User: The target is a bacterial winged helix-turn-helix transcriptional regulator.

Target sequence: MKREPPSPIPLARLLALAYRQLIDELHVRLAALGYADVRPAFGYVLLALREQPTTGADIALLLGVTKQAASKLIDVMERGGYVRRKAHGNDARAKTIAITARGRKVLVTVESIYRGLEVEWADATSKERMEALRADLRTVVEVAHGGQLPAVRPTR

Starting minibinder: MSKEEIKKEKLEVAKDSDELVDRLEDNDEAMSIYYKHSTYLNLKGDIYGSSDFEGSEEKIKKGKEGIEELKKYL

In silico complex, binder last:
């Protein structure tokens, strides 16, 4: 009599493990390149700033946090040299946030590391399987969002 | 090229790119060119894994071409 195989681990747990592995390895490689202070939230902010300066209020909206929480994140990023504030008269909250040269360099470094990590996953599986995985994940997300990928950066 | 030579060349392209970004950060047209070519300009994240070295000579060549394009804005 054949034993029934164990139930597979739920896909949600595999996705959480895989995502955590990617983020942990990204941090390791960033630290080796002089970017040990980079946090995951930095990437979203830097992507928004790549095209044009924006306000702390827009960053708060992007991240779904209060203006005070966004201000604290921006302080950390400014101390790391990734962004700078441009004052607007007497109102500090009207400041425009702009990306720096260091912010531009770390943004493209993150993207380079992700591409390399995907190649390593393809080595463990195959290029064909990785492209199928990408397509299936995209499809599942698009179905949940009216047939389009949700925006990575805020509108406005 | 050996793996060691490939890594060295990729890091040189990335170093040259970083220096140009520092000098050109206030030039919006140059920064647009930088992002257009960023796949081949910042190769310091592209030095891991054994399969990363296939096609590396072409990546390095394109990176050097992007460096020369950016230099036109100095």
């Amino acid at each position: 009599m054949k034993r029934e195989p164990p139930s597979p681990i739920p896909l949600a747990r595999l996705l959480a493990l895989a995502y955590r592995q990617l983020i942990d390895e990204l941090h390791v490689r960033l630290a080796a390149l002089g970017y040990a202070d980079v946090r995951p939230a930095f990437g979203y902010v830097l992507l928004a700033l790549r095209e044009q300066p924006t306000t702390g209020a827009d960053i708060a909206l992007l991240l779904g946090v209060t203006k005070q929480a966004a201000s604290k994140l921006i302080d950390v990023m400014e101390r790391g040299g990734y962004v700078r504030r441009k004052a607007h008269g007497n109102d500090a909250r009207a400041k425009t946030i702009a990306i720096t040269a260091r912010g531009r360099k770390v943004l493209v470094t993150v993207e380079s590391i992700y591409r390399g990590l995907e190649v390593e996953w393809a080595d463990a599986t195959s290029k064909e399987r990785m492209e199928a995985l990408r397509a299936d994940l995209r499809t599942v997300v698009e179905v949940a969002h009216g047939g389009q990928l949700p925006a990575v950066r805020p509108t406005r | 090229m050996s793996k060691e030579e490939i890594k060295k060349e990729k890091l040189e392209v990335a170093k040259d790119s970083d220096e140009l970004v520092d000098r050109l950060e206030d030039n919006d047209e140059a920064m647009s060119i930088y992002y257009k070519h960023s796949t081949y300009l910042n190769l310091k994240g592209d030095i891991y894994g054994s399969s990363d070295f296939e096609g590396s000579e072409e990546k390095i060549k394109k990176g050097k071409e992007g460096i020369e394009e950016l230099k036109k804005y100095l």

Model: All structures and binding outcomes here are computed, not measured.

User: Binder Thr39, in helix 2, packs against target Arg115. Does p.Thr39Gln bind less or more avidly than the starting design?

Model: More avidly, by prediction, so it becomes the working design. Gln39 only grazes Arg115, and the contacts don't explain the gain. Glutamine may suit the helix better than beta-branched threonine.

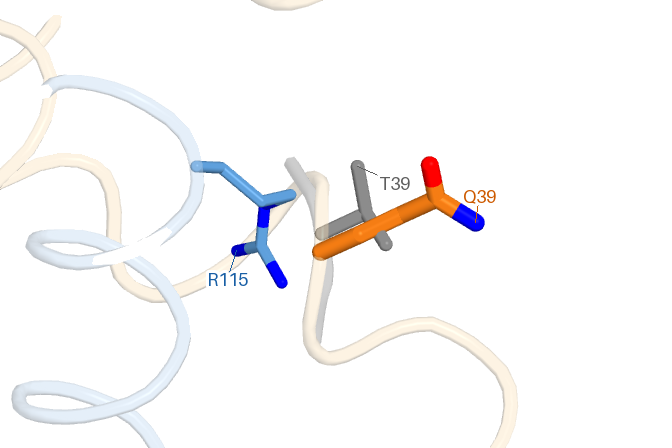
Mutation p.Thr39Gln beside target Arg115, with the old side chain gray, the new one orange and target residues blue. Here and below, any dashes link polar atoms that lie close in one sampled model; the discussion ignores those that don't recur across predictions.

User: Binder Asp18, in helix 1, rests on target Lys105. Is my colleague right that p.Asp18Glu binds more poorly than the working design?

Model: No, predicted binding is comparable, and Asp18 stays. Glutamate keeps the charge and the Lys105 contact. Binder Lys44 and Gly49 gain contacts with target Thr109 and Glu120 respectively, without evident benefit.

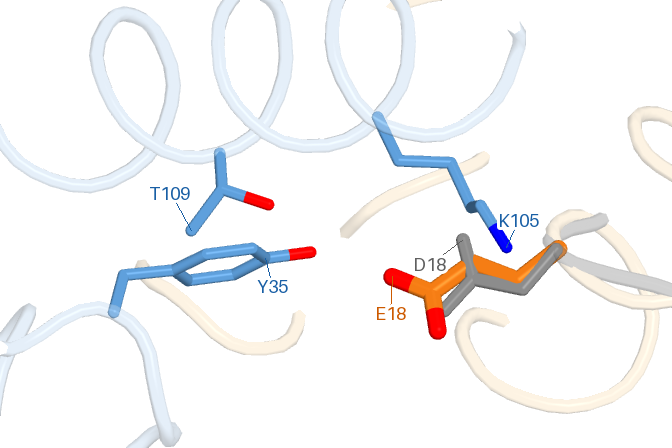
Mutation p.Asp18Glu with target Tyr35, Lys105 and Thr109.

User: Binder Ser38, in helix 2, sits against target Val108, and loop residue Ser51 hydrogen-bonds to target Asp123. Is p.Ser38Asp+p.Ser51Tyr a better binder?

Model: No, it is predicted to be far poorer, with no reliable docking arrangement. A charge against hydrophobic Val108 could be costly, but so could the bulky tyrosine.

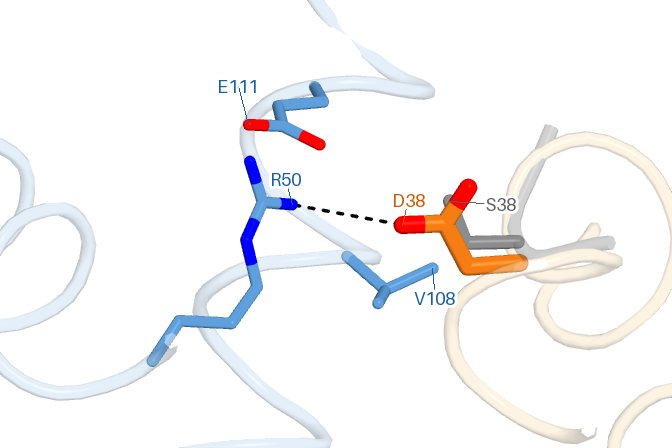
Mutation p.Ser38Asp with target Arg50, Val108 and Glu111.

User: In binder helix 3, Leu43 grazes target Ser112 and Tyr48 lies against target Arg29. Does p.Leu43Gln+p.Tyr48Phe damage the interface?

Model: No, predicted binding improves greatly, and this becomes the working design. Gln43 still only brushes Ser112, while Phe48 contacts target Ala32 and Leu33 as well as Arg29. Losing the hydroxyl may let the ring settle onto this nonpolar patch, though neither mutation is assessed alone. The gain comes despite lost hydrogen bonds from binder Asp46 to target Ser112 and binder Ser51 to target Asp123.

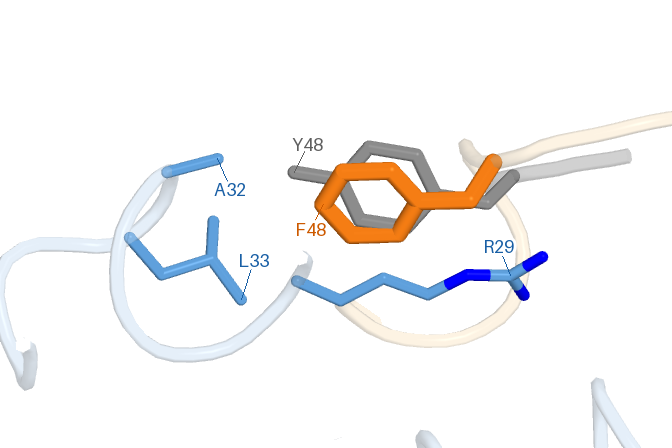
Mutation p.Tyr48Phe with target Arg29, Ala32 and Leu33.

User: Binder Tyr35, in helix 2, contacts target Arg50, Arg104 and Val108, and hydrogen-bonds to Arg104. Is p.Tyr35Ile worth pursuing?

Model: No, it is predicted to bind far worse. The binder docks differently, with Ile35 against target Ala69 and Leu73. Isoleucine has neither the ring nor the hydroxyl, which probably anchor the original arrangement.

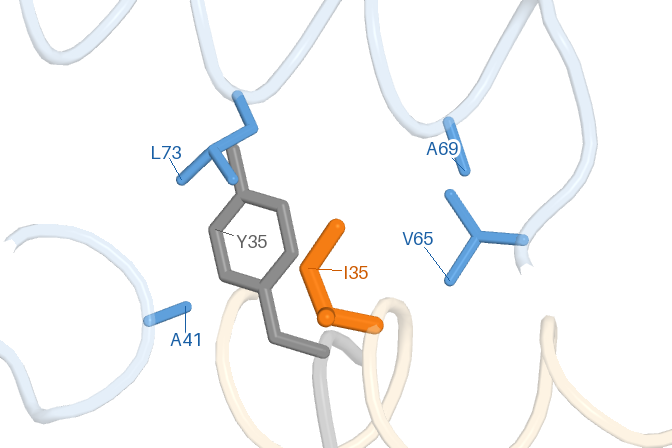
Mutation p.Tyr35Ile with target Ala41, Val65, Ala69 and Leu73, the old binder overlaid on the new pose.

User: Binder Asp18 contacts target Lys105, and Asp46, in helix 3, skims target Ser112. Does p.Asp18Leu+p.Asp46Asn bind less or more avidly?

Model: Much less avidly, the predictions say. The binder relocates, putting Leu18 against target Ala57, Leu61 and Lys67, and hydrogen-bonding Asn46 to the backbone of target Leu149. Losing the acid near Lys105 may contribute, but two charges disappear together.

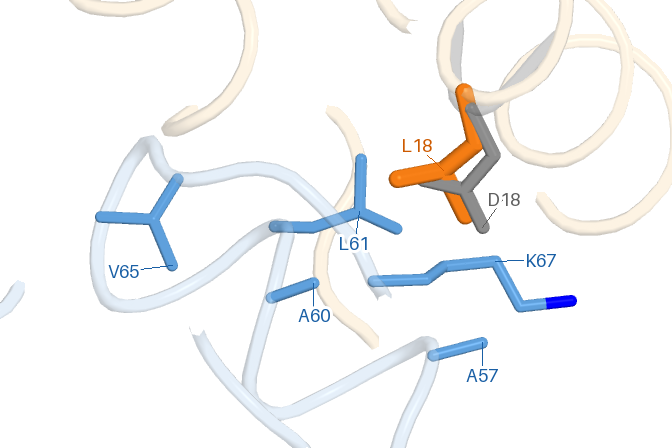
Mutation p.Asp18Leu with target Ala57, Leu61 and Lys67, the old binder overlaid on the new pose.

User: Binder Val21, in helix 1, nestles against target Ala101, Arg104 and Lys105, while Met31, in helix 2, meets Arg104. Is it true that p.Val21Tyr+p.Met31Tyr binds more poorly?

Model: Yes, far more poorly by prediction, and no dependable pose emerges. Two large rings probably crowd the area around Arg104, though one might be enough.

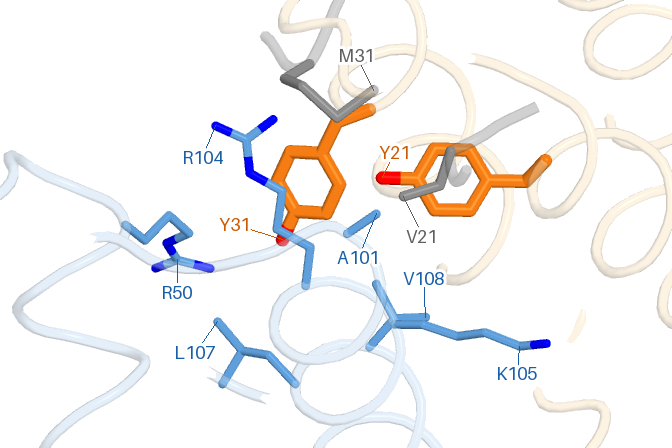
Mutations p.Val21Tyr+p.Met31Tyr with target Ala101, Arg104, Lys105 and Val108.

User: In a binder loop, Ser51 now lightly touches target Gly116 and Glu120, and Asp52 grazes target Val119. Is p.Ser51Asp+p.Asp52Asn the better binder?

Model: No, it is expected to be much poorer. Asp51 holds no stable contact, Asn52 still grazes Val119, and binder Val21 loses target Lys105. Repulsion between Asp51 and target Glu120 or Asp123 is a plausible cause.

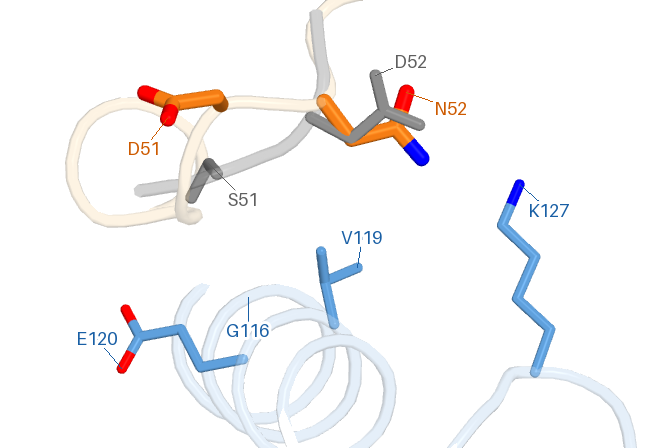
Mutations p.Ser51Asp+p.Asp52Asn with target Gly116, Val119 and Glu120.

User: Binder Asp52 has just that light contact with target Val119. Does p.Asp52Ser harm the interface?

Model: No, predicted binding holds, and the working design is unchanged. Serine brushes Val119 in the same way. The charge at 52 seems dispensable, which points toward Asp51 as the previous mutant's problem.

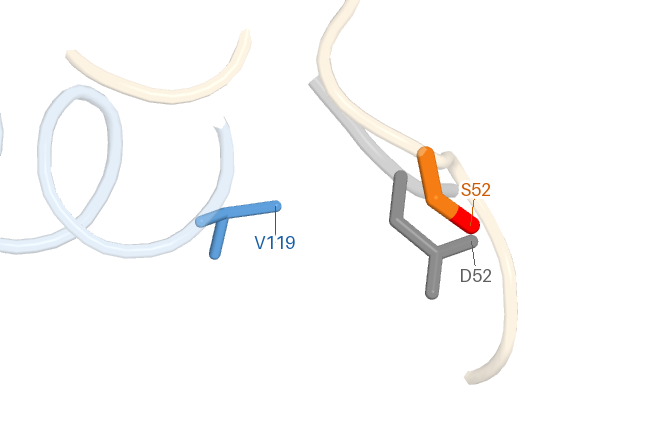
Mutation p.Asp52Ser beside target Val119.

User: Binder loop residue Asn42 packs against target Val108 and hydrogen-bonds to Thr109 and, through backbone, Ser112. Binder Ser50 skims target Asp123. Is p.Asn42Asp+p.Ser50Gly worth pursuing?

Model: Not for binding, which is predicted to be about the same, so neither is kept. Similarly shaped Asp42 preserves those contacts and adds backbone hydrogen bonds involving target Thr109 and Arg115. Binder Lys44 also bonds to Thr109, and Gly50 grazes target Glu120. Extra hydrogen bonds may only repay the cost of shedding water.

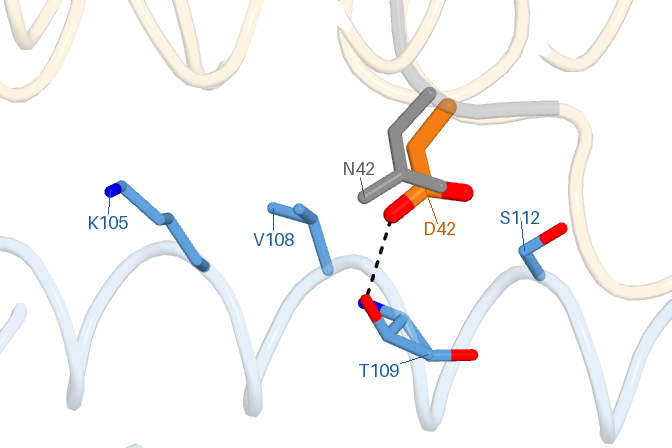
Mutation p.Asn42Asp with target Lys105, Val108, Thr109 and Ser112.

User: Binder loop residue Glu25 forms a salt bridge with target Arg84 and backbone hydrogen bonds involving Ala101 and Arg104. Gly45, in binder helix 3, makes a backbone hydrogen bond with target Ser112. Does p.Glu25Arg+p.Gly45Ser bind less or more avidly?

Model: Far less avidly in the model, with no convincing placement. Arg25 would put positive charge near two target arginines, and Ser45 may crowd a close backbone approach.

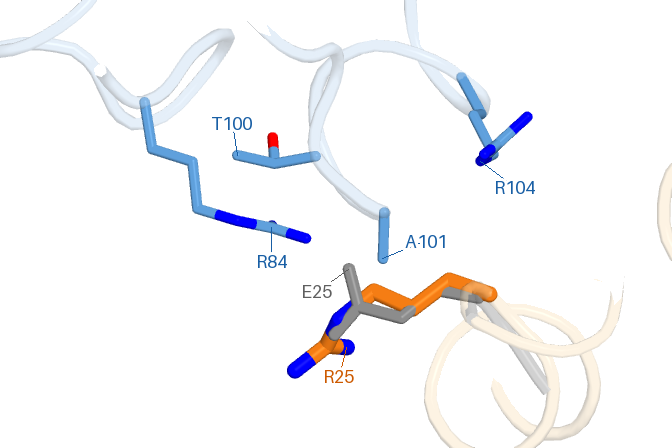
Mutation p.Glu25Arg with target Arg84, Ala101 and Arg104, the mutant overlaid on the earlier pose.

User: Binder Glu25 and its loop neighbor Asp26 both form salt bridges with target Arg84. Is my colleague right that p.Glu25Val+p.Asp26Pro binds more poorly?

Model: Yes, predicted binding drops sharply and the docking is uncertain. Neither replacement can pair with Arg84, and proline may distort the loop. Both mutants lacking Glu25 fare badly, suggesting that it matters, although each carries a second mutation.

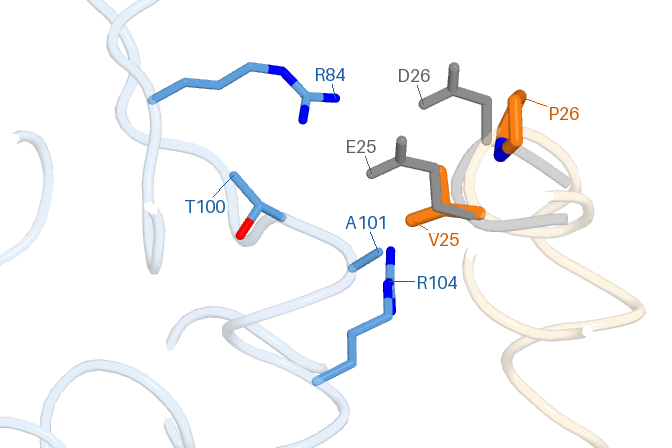
Mutations p.Glu25Val+p.Asp26Pro with target Arg84, Ala101 and Arg104, the mutant overlaid on the earlier pose.

User: Binder Ser38 lies against target Val108. Does p.Ser38Phe make a better binder?

Model: No, a far poorer one by prediction, without a trustworthy pose. Although phenylalanine is hydrophobic like Val108, there is probably no room for it. Tight space could also explain the earlier mutant carrying Asp38.

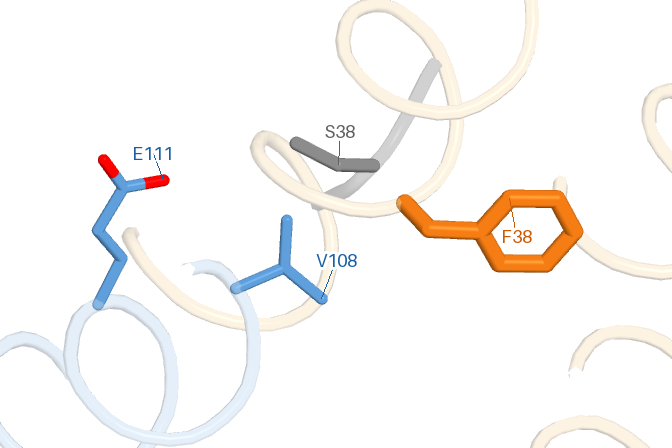
Mutation p.Ser38Phe with target Val108 and Glu111, the mutant overlaid on the earlier pose.

User: Binder Asp18 meets target Lys105, and Phe48 covers target Arg29, Ala32 and Leu33. Does p.Asp18Ser+p.Phe48Tyr damage the interface?

Model: Yes, predicted binding suffers severely, and no clear binding mode remains. Restoring the hydroxyl may undo the earlier gain. However, the starting design docks with Tyr48, so losing the acid at 18 may matter too.

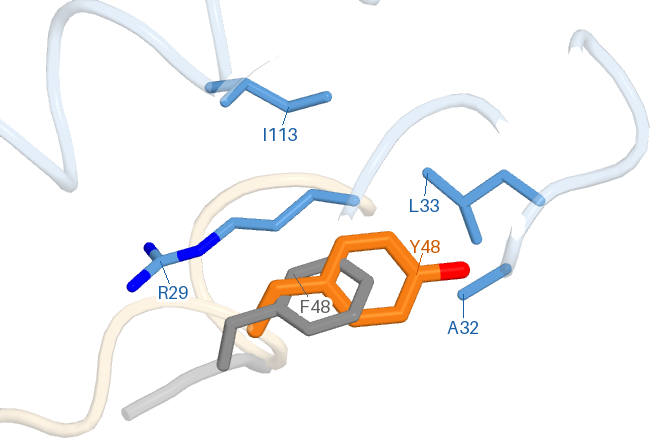
Mutation p.Phe48Tyr with target Arg29, Ala32, Leu33 and Ile113, the mutant overlaid on the earlier pose.

User: Binder Asn42 contacts target Val108, Thr109 and Ser112, while Lys44, in helix 3, leans on target Leu33. Is p.Asn42Leu+p.Lys44Val worth pursuing?

Model: No, it is computed to bind much worse, with no credible pose. Leucine's side chain cannot hydrogen-bond to Thr109 as asparagine and aspartate can, and valine may be too short to reach Leu33.

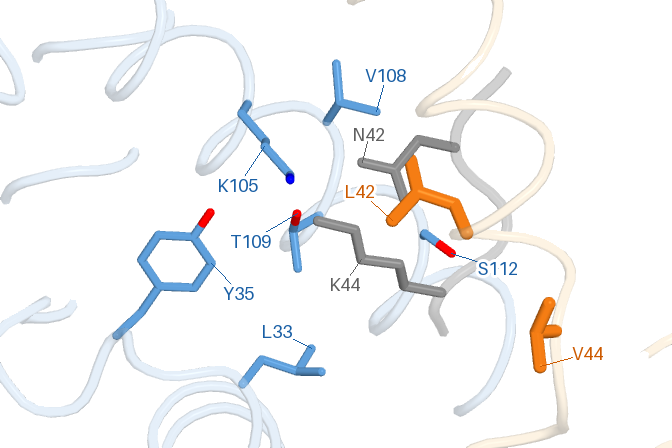
Mutations p.Asn42Leu+p.Lys44Val with target Leu33, Val108, Thr109 and Ser112.

User: Binder Asp22, in helix 1, forms a salt bridge with target Lys105, and Gln39 now rests on target Arg115. Does p.Asp22Gly+p.Gln39Met bind less or more avidly?

Model: Far less avidly, by prediction, and its placement is unresolved. Glycine removes the salt bridge and may loosen the helix, though methionine's share cannot be separated.

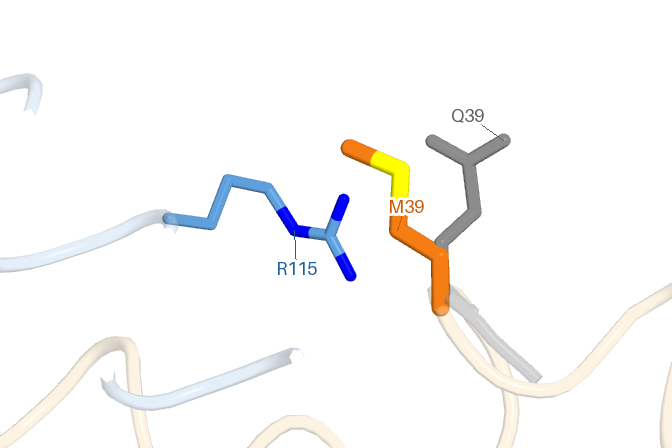
Mutation p.Gln39Met beside target Arg115, the mutant overlaid on the earlier pose.

User: Binder loop residues Gly49 and Asp52 lightly touch target Glu120 and Val119, respectively. Is it true that p.Gly49Ser+p.Asp52Ser binds more poorly?

Model: No, it is predicted to bind more strongly, and both mutations are kept. Ser49 still grazes Glu120, and Ser52 has no lasting contact. Binder Ser51 regains its hydrogen bond to target Asp123, while Glu25 loses its backbone bond with target Arg104. Since p.Asp52Ser alone is neutral, Ser49 probably helps, alone or with Ser52, perhaps by steadying the loop.

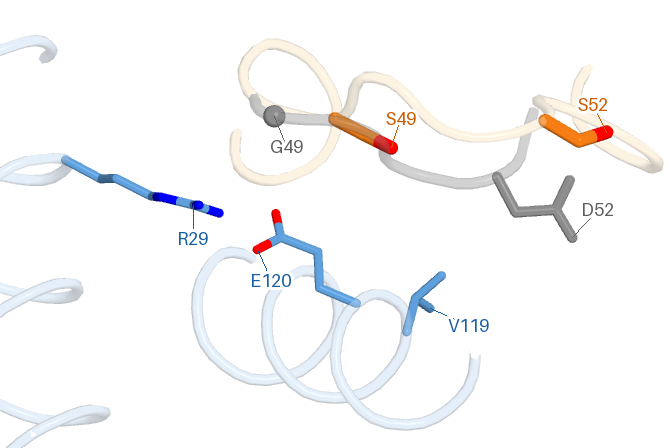
Mutations p.Gly49Ser+p.Asp52Ser with target Arg29, Val119 and Glu120.

User: Which design is best overall?

Model: That last mutant, which carries p.Thr39Gln+p.Leu43Gln+p.Tyr48Phe+p.Gly49Ser+p.Asp52Ser. It is predicted to bind far better than the starting design, with a confidently modelled interface.

Final sequence: MSKEEIKKEKLEVAKDSDELVDRLEDNDEAMSIYYKHSQYLNQKGDIFSSSSFEGSEEKIKKGKEGIEELKKYL

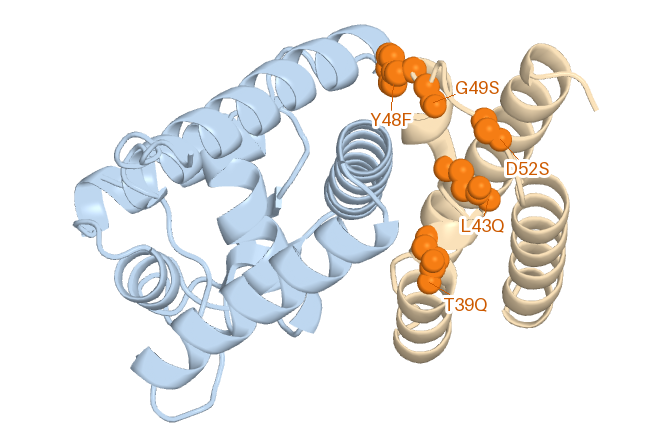
The final complex, with the target pale blue, the binder pale orange and side chains that differ from the start as orange spheres.

User: What does this target want from a binder?

Model: The predictions favor a close fit along the target helix bearing Arg104, Lys105, Val108 and Thr109. The clearest evidence, from single mutations, supports tyrosine at binder position 35, against Arg104 and Val108, a small residue such as serine at 38, and glutamine over threonine at 39.

The rest comes mostly from paired mutations and is less certain. The predictions favor acids at binder positions 18 and 22 facing target Lys105, and at 25 facing target Arg84. They also favor nonpolar Val21 and Met31 beside target Arg104, asparagine or aspartate at 42 to hydrogen-bond with target Thr109, and phenylalanine at 48 on the target's Ala32 and Leu33 patch. Serines suit binder positions 49 and 51, near target Glu120 and Asp123.

They disfavor losing the binder's Tyr35, removing the acids that face the target's basic residues, adding bulk at 38 or at 21 and 31 together, and placing negative charge at 51.